# Fitting an antibody Fv to citrate lyase acyl carrier protein

The surface this Fv covered on the citrate lyase acyl carrier protein of Haemophilus influenzae was mostly β-strand, bordered by loops and a stretch of helix. It mixed exposed hydrophobic side chains with polar and charged ones. Nothing was measured at the bench: all structures and outcomes came from calculation.

Target: MKITKVAVAGTLESSDVQVRVQPFDSLDIEINSSVAKQFGEQIEATVREVLAKLGITAAQVIVEDKGALDCVLQARVKAAAMRATDEMINWEAVL

Starting Fv: VH: QVQLQESGPGLVKPSQTLSLTCSFSGFSLSTSAYMTGWIRQPSGKGLEWLAYITKKDKALYNPSLKSRLTISKDTSKNQVSLKITSVTAADTAVYFCARVHMGNSDYWGQGTLVTVSS VL: DIQMTQSTSSLSASVGDRVTITCRASQRIDGLLAWYQQKPGKAVKLLIYYASNLASGVPSRFSGSGSGTDYTLTISSLQQEDFATYFCQQIYTIRPTFGQGTKLEIK

Structure prediction before any mutation:
Amino acid sequence: MKITKVAVAGTLESSDVQVRVQPFDSLDIEINSSVAKQFGEQIEATVREVLAKLGITAAQVIVEDKGALDCVLQARVKAAAMRATDEMINWEAVL
Amino acid sequence: QVQLQESGPGLVKPSQTLSLTCSFSGFSLSTSAYMTGWIRQPSGKGLEWLAYITKKDKALYNPSLKSRLTISKDTSKNQVSLKITSVTAADTAVYFCARVHMGNSDYWGQGTLVTVSS
Amino acid sequence: DIQMTQSTSSLSASVGDRVTITCRASQRIDGLLAWYQQKPGKAVKLLIYYASNLASGVPSRFSGSGSGTDYTLTISSLQQEDFATYFCQQIYTIRPTFGQGTKLEIK
């Protein structure tokens, strides 16, 4: 999957996460979280896993975590990435 | 209390290199996942984005100026710098540094005027 | 590149007025737009992010709306400190671009 435009999913509200995806010449994952010292590696690993399943090798992904559950984080990353592509998506393969 | 302060030469001669520095307080360039960068405004004109730099030192440049621009970061001093080579009168502007959060420039400096004149 | 157009360069109003400033993108930007306030000698201030979200510390008299290509900034009851220049910015592409600004002046 190729990222061709900017997209955002989620909110900055408590228990949510906001994810911005944009075109980039490599993979750049940037995370802000009040719990980053404890969970930053886990948050980044989740983001990398979702991107790998979508076949994304070049994008900037910025994550502002306000205490989201891992399943919410996964959903927001998927939504932002899919909004940021012009490619036809096989939803059954990415669910 | 996030604060940004630009520092620049005031006057630069044509063909020389313009060097700017932005000092940050209230957040850390080494631990925060913000982009930081530079925007300029020629007198009586609109704002023009120049460059961003990420926490991981990846640079983004305005393509119309890319060959003349270099952005860099010194995390030990909490500073971001911009160099513009081969300046002309068209580079006369107020130069702002900014912090970027989720694509939005949420904090700016007051700006520093740079005049290119012989 | 996406061109951002603020068709009004200068706008006169009085304290207490409702003021609307418009911004048009040359293509759809999906609400990825910010509004800024600029006063001479002061740091530029973020007012609205993602078209309609009020930035931290910004008075509730400021609001943003719009979708697609057409966006507006509204000041519901103009205060003395609101006389400034206002810029929109698209953040939909990796090359963010700004509107040329609208100067709000005392009538």

Numbering is sequential along each chain. Binder residues carry VH or VL, and unprefixed residues belong to the target.

Initially, VH M102 in CDR-H3 lay across Q18, V19, R20, I62 and E64. CDR-H1 and CDR-H2 met I29 through N32 and reached F24, while VL covered V6, V8, L12 and P23. Each step applied replacements to the working design, the best Fv so far, and was judged against it.

## Step 1

VH S32G + VH K58N + VL I91F was predicted to be strongly deleterious and was dropped. VH K58 had rested against F24, and the VL I91 backbone had hydrogen-bonded to R20. The variant could not be placed reliably, so its contacts offered no explanation.

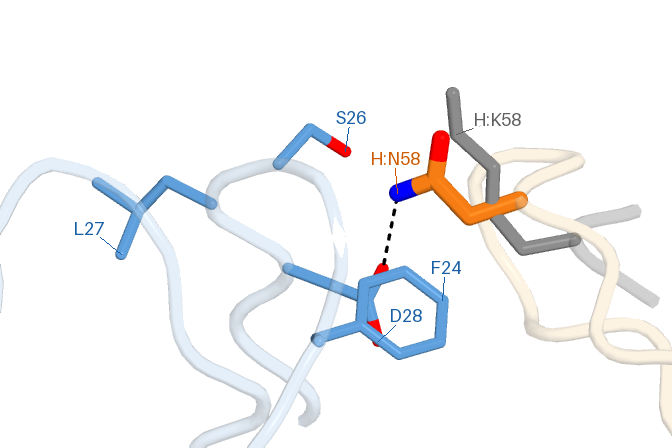
VH K58N near F24 and D28, with the old side chain gray, the new one orange and target residues blue. Throughout, dashed lines are the polar contacts of just the one model drawn; only those that persist from model to model count as bonds in the text.

## Step 2

VH M35F + VH K58N + VL I94T was strongly favored by the calculation and became the working design. In CDR-H1, VH M35 had only grazed Q60, whereas phenylalanine packed against Q60 and I62. In CDR-H2, VH N58 kept F24 and added a hydrogen bond to D28. The CDR-L3 replacement exchanged P23 for Q22, and VH K56 gained a salt bridge to E44. A ring covering exposed isoleucine and an amide donating to a carboxylate both plausibly helped, though neither was isolated.

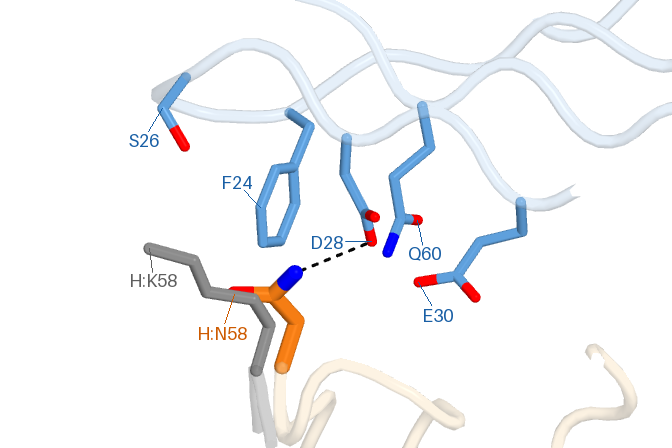
VH K58N with F24, D28 and E30.

## Step 3

The calculation strongly disfavored VH A33H + VH K56Y + VL T93Y, and no trustworthy pose emerged. VH A33 had sat against E30 and I31, where histidine may have been too bulky. Tyrosine also removed the charge that had paired VH K56 with E44.

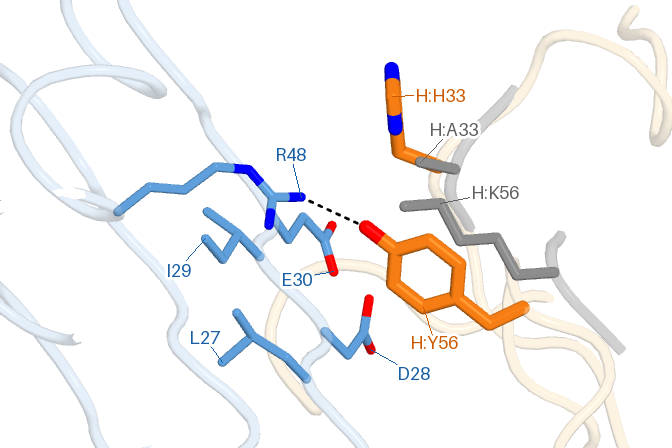
VH K56Y and VH A33H near I29, E30 and R48, with the old binder laid onto the new pose.

## Step 4

VH A33S + VH F35T + VL T93E was predicted to be strongly deleterious. VH S33 gained a hydrogen bond to the I31 backbone and VH T35 bonded to E30, but the aromatic packing on Q60 and I62 disappeared, as did the VH K56 bond to I29. New hydrogen bonds must repay the cost of shedding water, so they may have been poor compensation.

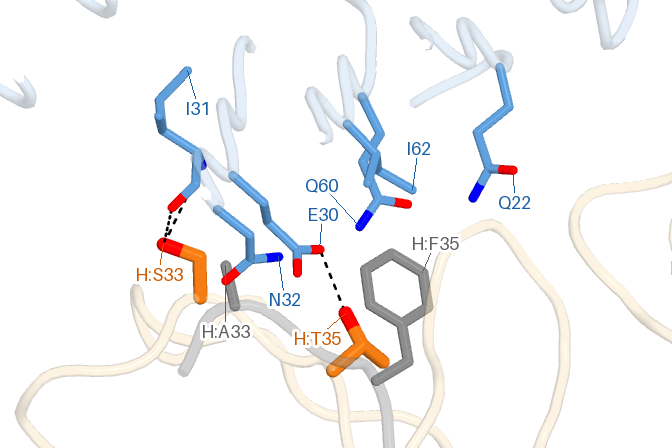
VH A33S and VH F35T with E30, I31, Q60 and I62.

## Step 5

VH T54S + VL Y92G was predicted to be slightly beneficial and was carried forward. In CDR-H2, serine kept threonine's hydrogen bond to E30 and added one to D28, perhaps because an unbranched side chain turns more freely. VH L60 regained F24, lost in step 2. VL Y92 had only brushed K5 and V6, so removing its ring sacrificed little contact.

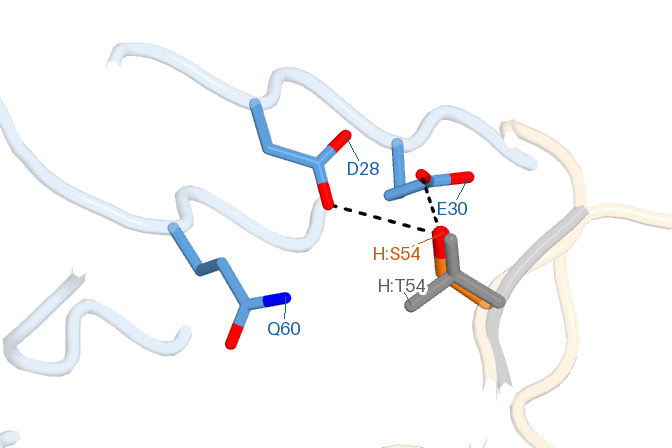
VH T54S with D28, E30 and Q60.

## Step 6

VL I91F + VL P96Y came out about neutral in the prediction, leaving the working design unchanged. VL F91 retained the bond to R20, which used the binder's backbone and so did not require isoleucine. VL Y96 just reached R20 and Q22, where proline had made no steady contact.

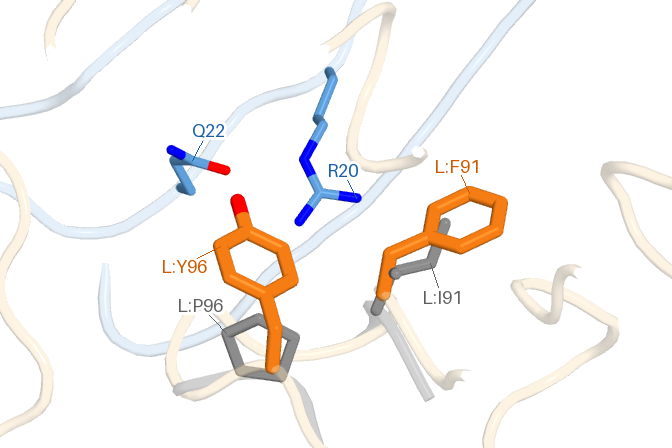
VL I91F and VL P96Y with R20 and Q22.

## Step 7

For VH K55R + VH N104Y + VL R95S, the predicted effect was neutral, and none was kept. VH R55 turned a glancing contact with E30 into a salt bridge, while the other replacements made little or no contact. E30 already had a partner in VH S54, which may have limited the gain.

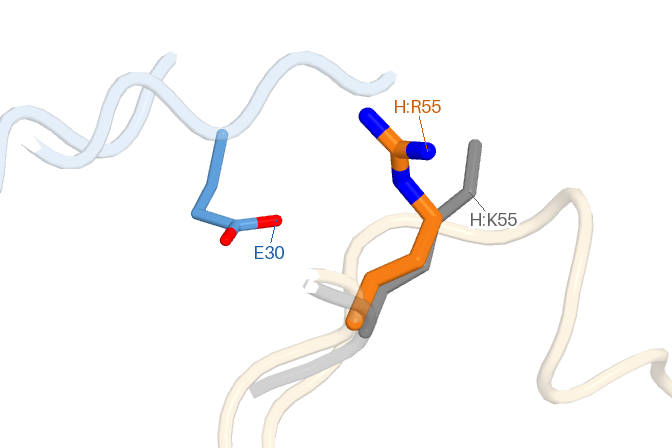
VH K55R with E30.

## Step 8

VH K55G + VL I91F was neither favored nor disfavored by the calculation and was set aside. VH G55 bonded to E30 through its backbone, and VL F91 kept R20. Packing on E30 and I31 passed from VH A33 to VH S32, suggesting an even trade.

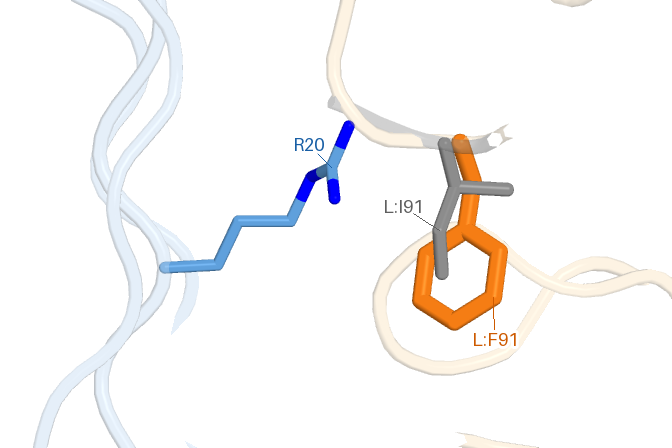
VL I91F with R20.

## Step 9

VH Y34T + VH N58M was predicted to be deleterious. Methionine still lay against F24 and D28 but could not donate asparagine's hydrogen bond, and VH S54 lost its bond to D28 too. Stranding that carboxylate was a plausible cost, although VH T34 also gave up a light touch on N32.

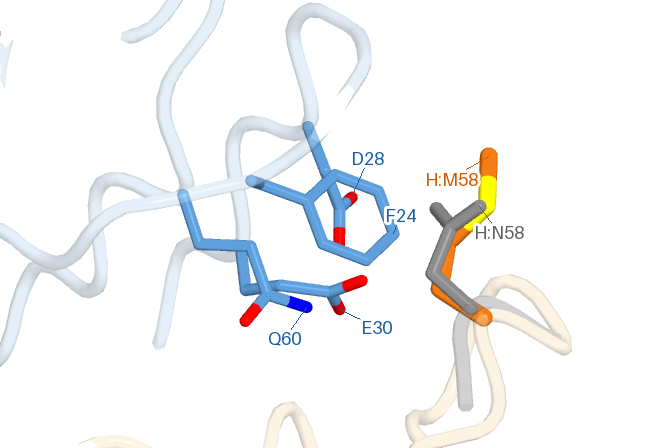
VH N58M with F24 and D28.

## Step 10

VH A33K + VH M102D + VL G92L was strongly disfavored by the calculation, with no dependable pose to inspect. Aspartate probably suited the methionine site poorly, bringing negative charge toward hydrophobic I62 and acidic E64. Lysine may also have crowded the strand that VH A33 had touched.

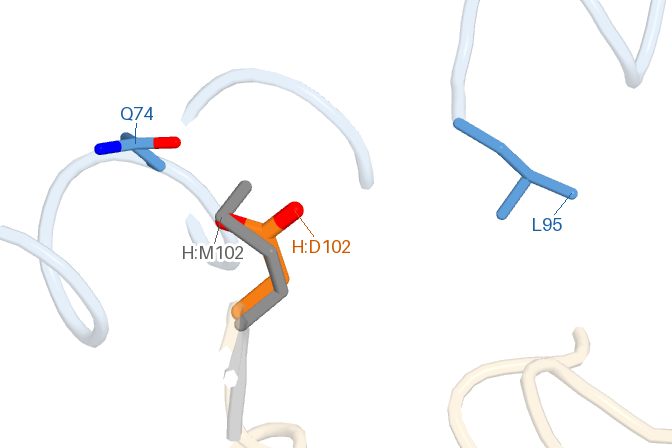
VH M102D with target Q74 and L95, the old binder laid onto the new pose.

## Step 11

VH N58H + VH L60S + VH M102Y was predicted to be highly deleterious, and its placement was uncertain. It altered both side chains touching F24 along with the central methionine. A rigid tyrosine may have followed the sheet less well than flexible methionine, but the blame could not be divided.

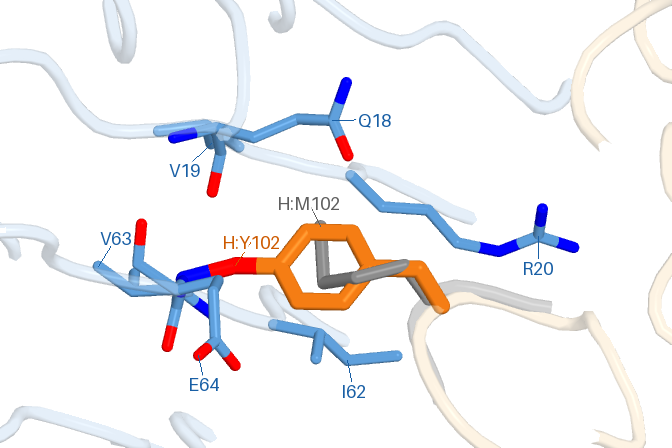
VH M102Y with Q18, R20, I62 and E64.

## Step 12

The calculation disfavored VL I91D + VL T94L. VL D91 formed a salt bridge with R20 in place of the backbone bond, and VL L94 added P23 to the Q22 contact. Across the interface, however, VH K56 lost its E44 bridge and VH S54 its D28 bond. Those losses may have outweighed the local gains.

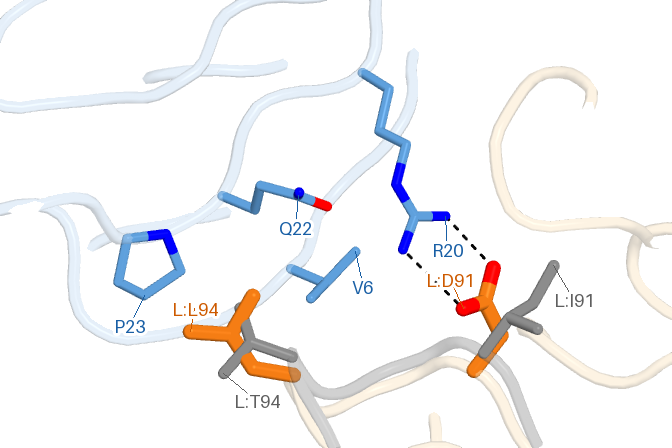
VL T94L and VL I91D with R20, Q22 and P23.

## Step 13

VH H101R + VH G103W + VL G92L was predicted to be deleterious. Arginine made a salt bridge with E64 but gave up histidine's packing on L12 and approached the positive K66. Tryptophan covered R20, Q22 and I62, where glycine had only skimmed R20, yet VH F35 lost Q60. Added bulk in CDR-H3 possibly disturbed the neighboring fit.

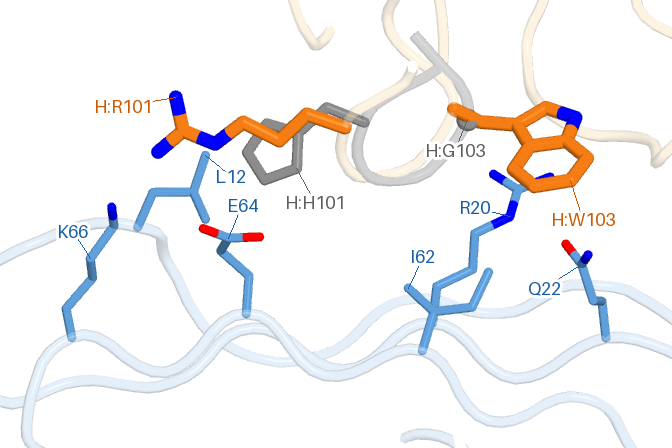
VH H101R and VH G103W with L12, R20, I62, E64 and K66.

## Step 14

VH S32G + VL I91F + VL T93S was slightly favored by the calculation and became the working design. VH G32 and VL S93 remained marginal contacts, and VL F91 kept the R20 bond. Elsewhere, VH M102 reached V63 and VL Y50 bonded to Q18, while VH A33 left E30 and I31 and VH S54 lost its D28 bond. These mixed changes did not clearly explain the gain.

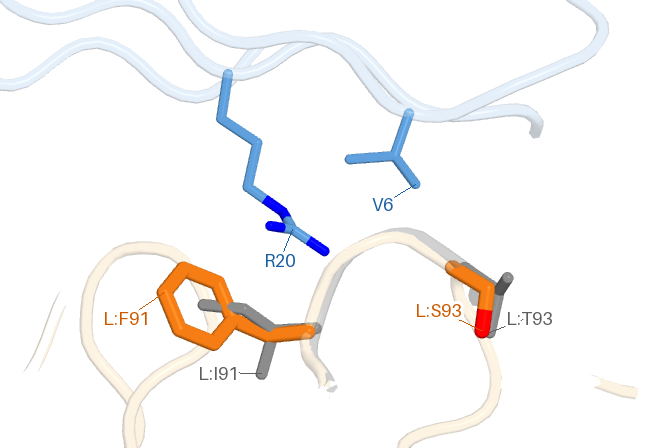
VL I91F and VL T93S with V6 and R20.

## Step 15

VH T36V + VL G92Y was predicted to be strongly deleterious. VH position 36 made no steady target contact either way, and VL Y92, like glycine, only brushed V6. VH H101 lost L12 and VH A33 lost N32, suggesting an indirect shift, but the size of the penalty remained unexplained.

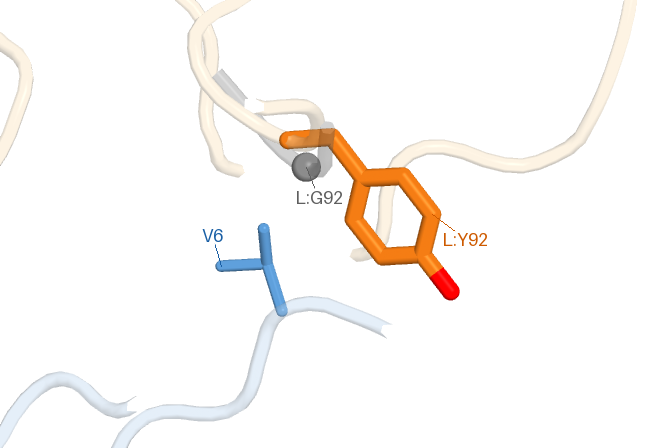
VL G92Y with V6.

## Step 16

VH F35Y + VH N58Y + VH G103D was heavily disfavored by the calculation. VH Y35 hydrogen-bonded to Q60 instead of packing on Q60 and I62, and VH Y58 kept F24 but lost D28. VH D103 gained a bond to Q18. As in step 4, new polar contacts apparently failed to replace what was lost.

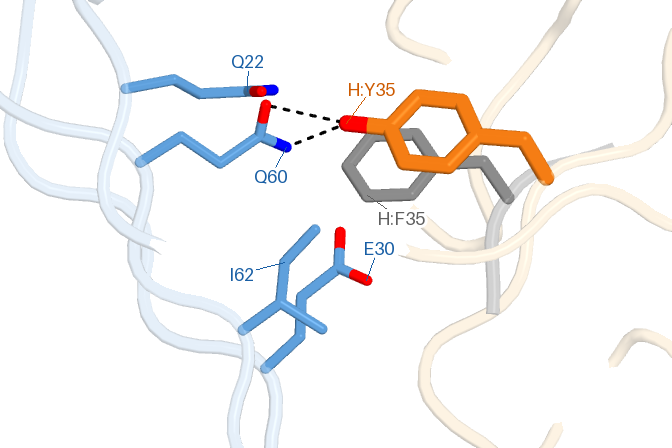
VH F35Y with Q60 and I62.

## Step 17

The prediction for VH Y34N + VH N58W + VH L60Q was strongly deleterious. Tryptophan preserved the F24 contact and D28 hydrogen bond, so those alone were insufficient. VH Q60 traded leucine's packing on F24 for a bond to target Q60, and VH N34 lost tyrosine's faint contacts. Reduced packing or tryptophan's bulk could have contributed.

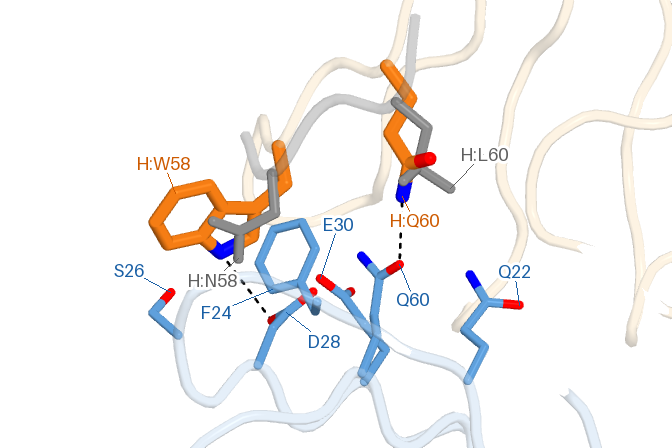
VH N58W and VH L60Q with target F24, D28 and Q60.

## The final design and what the target wanted

The best design came from step 14 and was strongly favored over the start, with a confidently predicted interface. It carried VH S32G + VH M35F + VH T54S + VH K58N + VL I91F + VL Y92G + VL T93S + VL I94T.

Final Fv: VH: QVQLQESGPGLVKPSQTLSLTCSFSGFSLSTGAYFTGWIRQPSGKGLEWLAYISKKDNALYNPSLKSRLTISKDTSKNQVSLKITSVTAADTAVYFCARVHMGNSDYWGQGTLVTVSS VL: DIQMTQSTSSLSASVGDRVTITCRASQRIDGLLAWYQQKPGKAVKLLIYYASNLASGVPSRFSGSGSGTDYTLTISSLQQEDFATYFCQQFGSTRPTFGQGTKLEIK

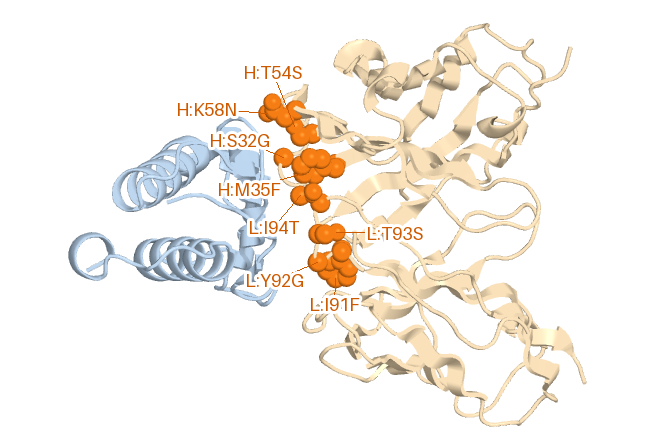
The final complex, with the target pale blue, the binder pale orange and side chains that differ from the start as orange spheres.

Replacements always came in groups, so preferences at single positions are inferences. On the sheet, the predictions favored hydrophobic cover: flexible methionine at VH 102 across Q18, R20 and I62 through E64, and phenylalanine at VH 35 on Q60 and I62. Histidine at VH 101 served both L12 and E64.

Along the acidic edge, they favored compact hydrogen-bond donors, VH S54 for E30 and VH N58 for D28, with positive VH K56 for E44. Hydrophobic VH L60 covered F24, and small VH A33 fitted beside N32. VL contributed L32 against target V8, Y50 against target Q18, the F91 backbone against target R20, and T94 against target Q22.

The predictions disfavored combinations that enlarged VH 33, VH 103 or the glycine at VL 92, replaced VH M102 or VH N58, or put polar groups at VH 35 or VH 60. Extra salt bridges and hydrogen bonds generally brought no predicted benefit when established packing or the CDR-H2 contacts were lost alongside them.